Minibinder design review: phosphotyrosine protein phosphatase I domain-containing protein

The target was the phosphotyrosine protein phosphatase I domain-containing protein from Magnetofaba australis.

Target sequence: MLFLGLHDRARSLMAERIMQREGRGRFRAYSAGVDPADAAHPMALQWLRNLKYDVAGLRPKHWRELTEAEPPLAFDFVFTLSDEAHGEMVAGWPGQSITSHWEIPDPVLTDDDDAEQGAAFADAYRMLWNRITVFVNLPLASIDHLSIQRHLRAISEQAETA

Starting binder sequence: SEEEQEELLERFKRVLYALIREFEPDMSEEEAEEFAEALAQFLLERFIEAGVDDPEERFERAAEKYRRRLERERRRRRRQ

Computed backbone of the complex, before any changes:
């Protein structure tokens, strides 16, 4: 599965790592951006290290680096984490992925208030964690595509109220 | 000092753990402890970088902001 953000510097990197941990080997998770930054954001790396994630190899990348790799990656699921990523996906996403929009506020854009920065990263992580833990507990092998789409829509709507 | 920082971290962690357990009951005790420790460490690192004179006062502000975010989400979930 793919977590698609704008810059692939914070939210999508966190989502990838959360899915790797919470999916417990059932899912291969990746992250990418539509306009990748030069580097993962230092606060995002600091946050993930503090949560004991392995941050080795985390770097922003364009989604084409994955779909045009050797061998090319195809994704069963694509989750967009920003409106910009959603807009690009609807404009022309290759393949037959099941898609859902999980908009998460960008914690990097929080002002230089140190207290607010901590709350913003905690909130973004918690919103992703809640959505991912609902997703990984879905009975995907025993439900059809329409049921999957209904569950994904419900997950998206719950996170938007958070 | 390192000893003062560790004492601050332990106090921050204890407060944040209680908040997380109240608002995220689906998170296991181990996950909640790791999250609380990570947030406590993150805040202390931000306070050091910002040159904060009174990290305990600043932490109380951060914890209140985080509590308010958690309360808003819980109210929205109950209305859903």
């Amino acid at each position: 599965m793919l977590f698609l953000g704008l810059h692939d510097r914070a939210r999508s990197l966190m989502a990838e790592r959360i899915m790797q941990r919470e999916g417990r080997g059932r899912f291969r998770a990746y992250s990418a951006g539509v306009d990748p930054a030069d580097a993962a954001h230092p606060m995002a790396l600091q946050w993930l290290r503090n949560l004991k994630y392995d941050v080795a190899g985390l770097r922003p990348k364009h989604w084409r680096e994955l779909t045009e790799a050797e061998p090319p990656l195809a994704f069963d699921f694509v989750f967009t984490l920003s409106d910009e990523a959603h807009g690009e996906m609807v404009a022309g996403w290759p393949g037959q992925s099941i898609t859902s929009h999980w908009e998460i506020p960008d914690p990097v854009l929080t002002d230089d208030d140190d207290a607010e920065q901590g709350a913003a990263f905690a909130d973004a992580y918690r919103m992703l964690w809640n959505r991912i833990t609902v997703f990984v507990n879905l009975p995907l092998a025993s439900i059809d595509h329409l049921s999957i789409q209904r569950h994904l829509r419900a997950i998206s709507e719950q996170a938007e109220t958070a | 000092s390192e000893e003062e920082q560790e004492e601050l971290l332990e106090r921050f962690k204890r407060v944040l753990y209680a908040l997380i357990r109240e608002f995220e009951p689906d998170m296991s005790e181990e996950e909640a402890e790791e999250f609380a420790e990570a947030l406590a460490q993150f805040l202390l690192e931000r306070f050091i970088e910002a040159g904060v004179d009174d990290p305990e006062e600043r932490f109380e502000r951060a914890a209140e902001k985080y509590r308010r975010r958690l309360e808003r989400e819980r109210r929205r979930r109950r209305r859903q």

All structures and binding changes described here were predicted by a computational model, and none was observed experimentally.

1. The first variant carried Q80R at the binder's C-terminus, where the glutamine grazed target T161. The predicted call was no effect on binding, so the starting design remained the incumbent. The arginine found no lasting partner on the target, probably because the chain end lay too far out for a longer, charged side chain to matter.

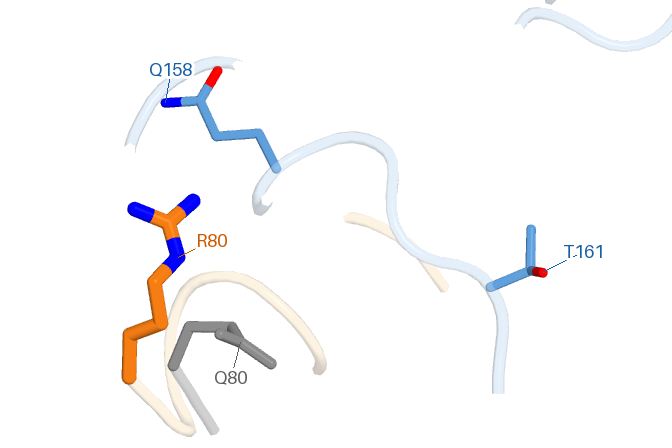
Q80R near target Q158 and T161, with the old side chain in gray, the new one in orange and target residues in blue. Each close-up shows one of several predicted models, with close polar atoms joined by dashes; only those that persist from model to model count as bonds in the text.

2. E45Q removed the charge from a glutamate in binder helix 2 that hydrogen-bonded to target Q46 and N50 and lay against the former. Against the incumbent, modelled binding was equivalent, and the substitution was not kept. Glutamine preserved these contacts, suggesting that the target's neutral amides did not need a charged partner. Losses elsewhere, including the salt bridge from binder E73 to target R126, had no evident net cost.

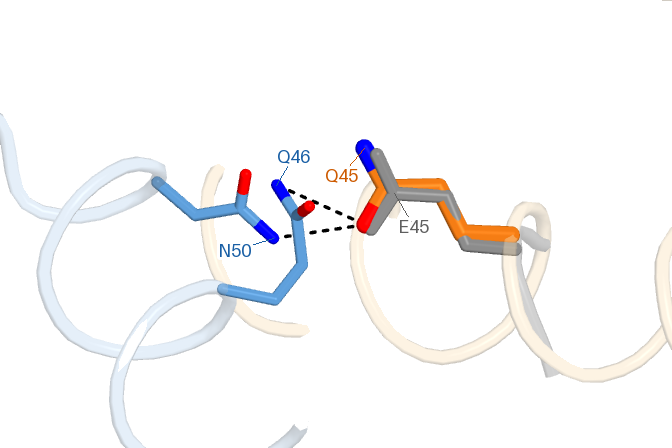
E45Q with target Q46 and N50.

3. F42W enlarged a helix 2 ring that rested against target M43, Q46, W47, G118 and F121. Compared with the incumbent, this variant showed a large loss of predicted affinity and was dropped. Tryptophan reached target D114 and Q117 but no longer touched F121. Among other shifts, binder K65 lost its salt bridge to target E116, while binder R46 gained one to target D114. The likely explanation is that the indole was too bulky to sit where the phenyl ring had, and disturbed the surrounding fit.

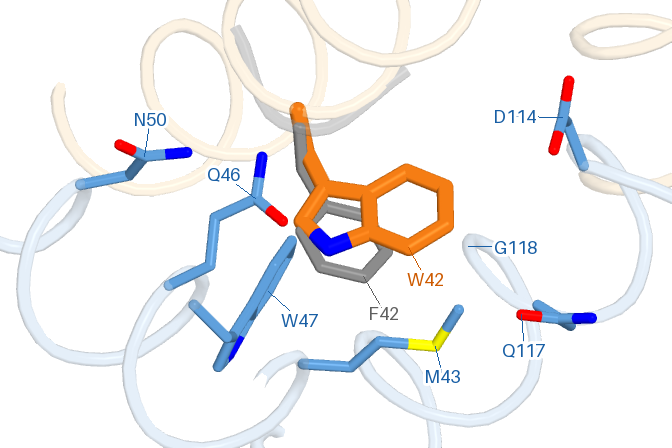
F42W among target M43, Q46, W47, N50, D114, Q117 and G118.

4. R76Y put an aromatic ring late in binder helix 3, where the arginine leaned on target T161. Calculations indicated that it was neutral toward complex formation, and the incumbent stood. Tyrosine touched the same threonine, so this peripheral contact apparently did not depend on a positive charge.

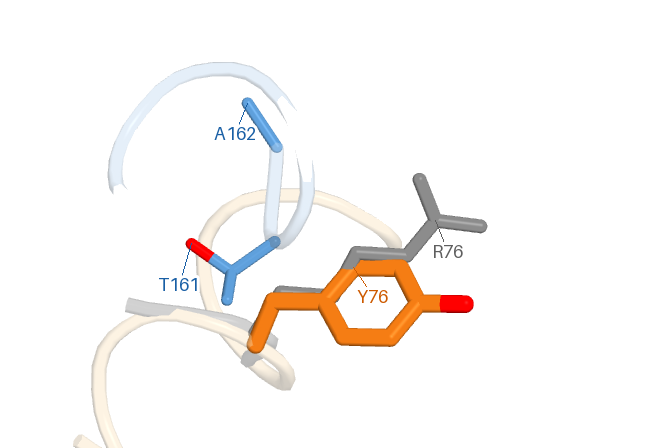
R76Y beside target T161 and A162.

5. K65R replaced a helix 3 lysine that formed salt bridges with target D113 and E116 and lay along the latter. The prediction was unchanged binding, and lysine stayed. Arginine kept the bridge to target D113 and still touched E116, though without pairing with its charge. Either basic residue seemed adequate beside this acidic stretch.

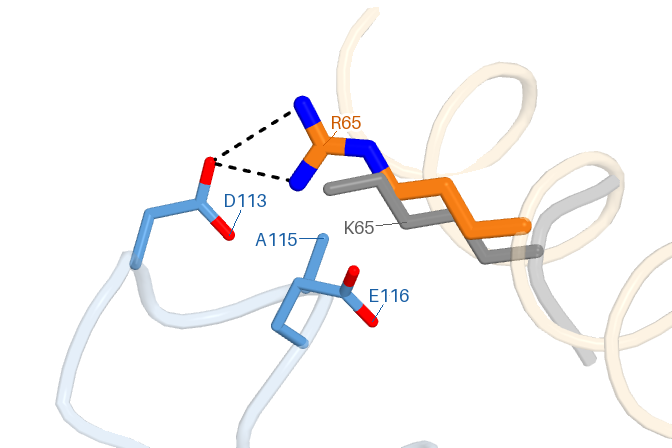
K65R with target D113, A115 and E116.

6. E45D shortened the helix 2 glutamate that hydrogen-bonded to target Q46 and N50. Set against the incumbent, it was about equal in computed affinity and was not adopted. Aspartate lost those hydrogen bonds and only brushed target Q46, while the backbone of binder A38 gained a hydrogen bond to target N50. That bond may have compensated, or the original ones may have been worth little in competition with water.

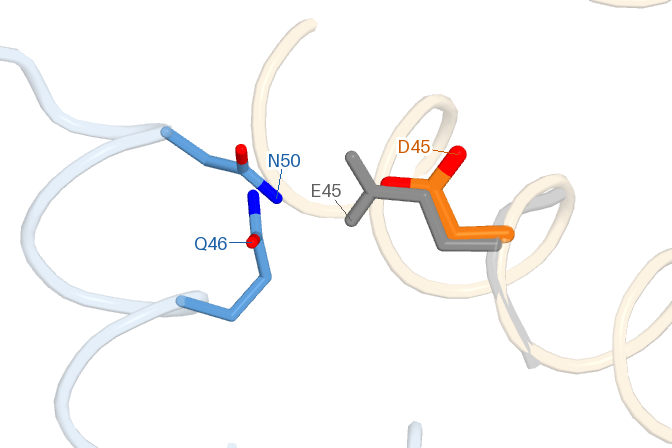
E45D with target Q46 and N50.

7. A50G removed the methyl group of a helix 2 alanine that made only glancing contact with target D114. Relative to the incumbent, the variant lost predicted affinity and was set aside. Glycine had no persistent target contact, and binder R46 also came away from target D114. That second loss had occurred in neutral variants too, so the contacts explain little. Glycine's low helix propensity is a more plausible cause.

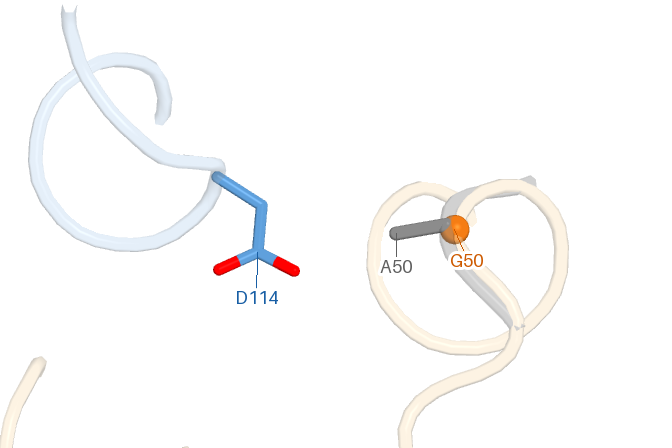
A50G near target D114.

8. Q41E added a negative charge to helix 2, where the glutamine rested on target N50. By calculation, it neither favored nor disfavored the complex, leaving the incumbent in place. Glutamate only skimmed target N50, which suggests that the original contact contributed little.

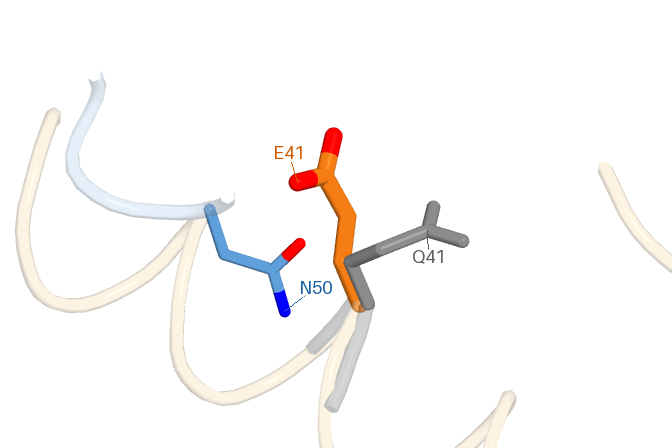
Q41E beside target N50.

9. Q80N shortened the binder's terminal glutamine, which lightly touched target T161. The predicted call was no change in binding, and the substitution was left out. Asparagine made a similarly faint contact with target Q158 instead, as might be expected of a loosely held chain end.

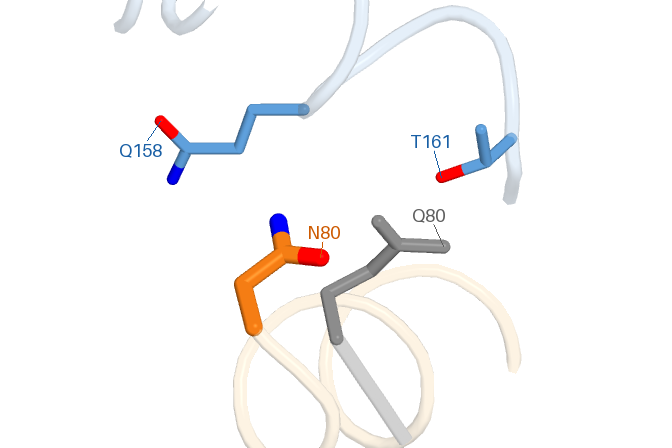
Q80N near target Q158 and T161.

10. R46I placed a branched hydrocarbon in helix 2, where the arginine lay against target M43 and D114 and hydrogen-bonded to target Q46. Against the incumbent, predicted binding was stronger, and this variant became the new incumbent. Isoleucine gave up the hydrogen bond but still touched target M43 and D114. Elsewhere, binder A38 reached target W47, binder Y66 met target D123, and binder L43 took over from L39 against target G118, while some other packing lapsed. A compact nonpolar side chain probably suited the methionine better than a long, flexible, charged one, although the wider repacking may also have contributed.

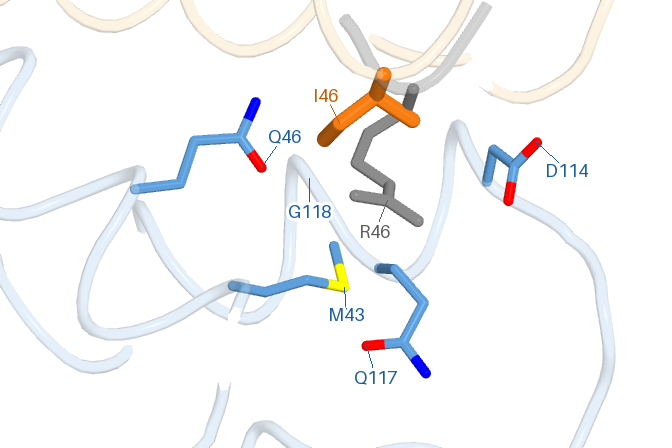
R46I among target M43, Q46, D114, Q117 and G118.

11. L39Q, made on the R46I background, introduced an amide where a helix 2 leucine sat against target W47 and A122. Compared with the incumbent, the binder showed a large drop in modelled affinity, so leucine was retained. Glutamine touched the same residues, though binder A38 lost its contact with target W47. The likely cost was burying a polar group against nonpolar surface without hydrogen-bond partners. Reaching the same neighbors was evidently not enough.

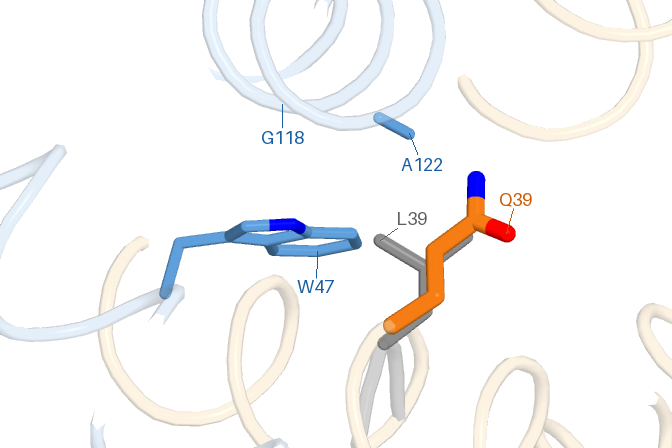
L39Q with target W47, G118 and A122.

12. R76M replaced the helix 3 arginine that, in this incumbent, rested on target Q158. Calculations rated it neutral toward complex formation, and it was not carried forward. Methionine merely grazed target E160. Together with the tyrosine variant, this suggested that binder position 76 contributed little to the interface.

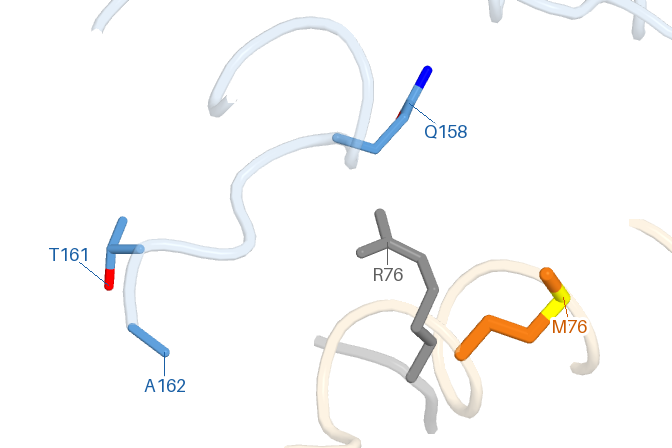
R76M near target Q158, T161 and A162.

13. R61H changed a helix 3 arginine that formed a salt bridge with target D113. The prediction was that it did essentially nothing to binding, and the incumbent held. Histidine hydrogen-bonded to the same aspartate, so a polar contact appeared to serve about as well as a charge pair here.

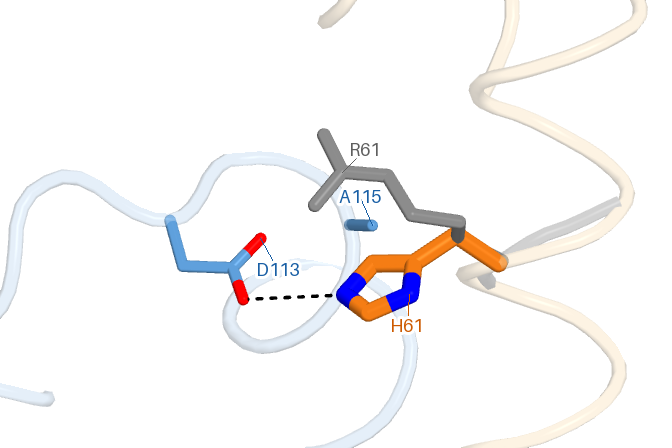
R61H with target D113 and A115.

14. Q80N was tried again, now on the R46I background, where the terminal glutamine had no stable contact with the target. Variant and incumbent were equivalent in expected affinity, and glutamine stayed. Asparagine was just as disengaged, consistent with a terminus outside the working interface.

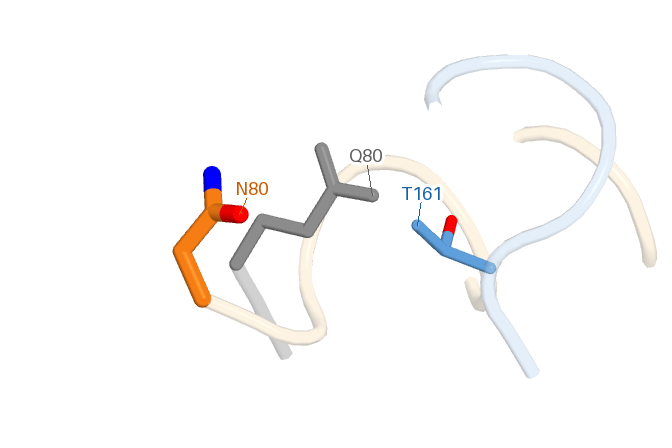
Q80N near target T161.

15. Y66L exchanged a helix 3 tyrosine, which lay against target A122 and D123, for a smaller aliphatic residue. In comparison with the incumbent, the variant gained predicted affinity and replaced it. Leucine kept only the contact with target D123, and binder F42 no longer touched target G118, so the contacts do not account for the gain. Leucine may have stabilized the binder helix or relieved crowding against the target.

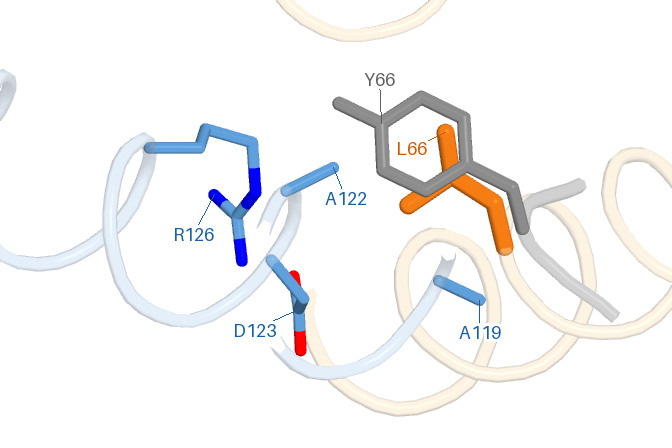
Y66L with target A119, A122, D123 and R126.

The best design overall was R46I+Y66L. It was predicted to bind far better than the starting design, and its interface was modelled with confidence.

Final binder sequence: SEEEQEELLERFKRVLYALIREFEPDMSEEEAEEFAEALAQFLLEIFIEAGVDDPEERFERAAEKLRRRLERERRRRRRQ

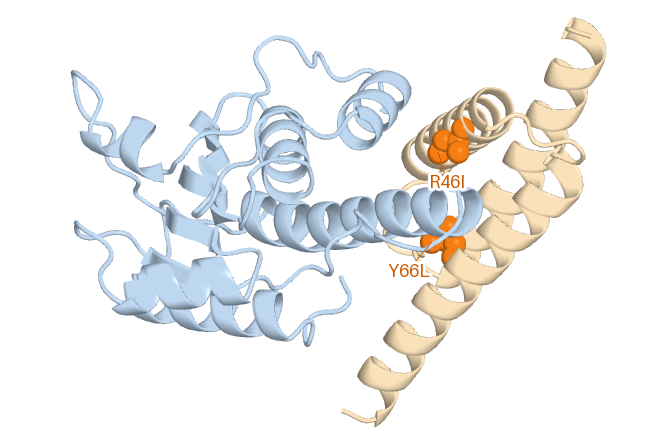
The final complex, with the target in pale blue, the binder in pale orange and the R46I+Y66L side chains as orange spheres.

The predictions favored a binder with a closely fitted nonpolar face on helix 2. Binder F35, A38, L39 and F42 surrounded target W47 and between them reached target M43, L51, F121, A122 and Y125. The clearest preferences were for leucine over glutamine at binder position 39, phenylalanine over tryptophan at 42, isoleucine over arginine at 46 and, on helix 3, leucine over tyrosine at 66. Binder F35 and A38 were never varied, nor was M27 against target W129, so the case for keeping them nonpolar rests on modelled contacts alone.

Around that core, the models placed binder R58, R61, K65 and R69 against the acidic surface formed by target D113, D114, E116 and D123, while binder E24 and E73 paired with target R126. These complementary charges were only lightly tested, with histidine tolerated at binder position 61 and arginine at 65. Substitutions at binder positions 41, 45, 76 and 80 made no appreciable predicted difference. What the predictions argued against was a polar side chain at binder position 39, a bulkier ring at 42 and a glycine within the helix at 50.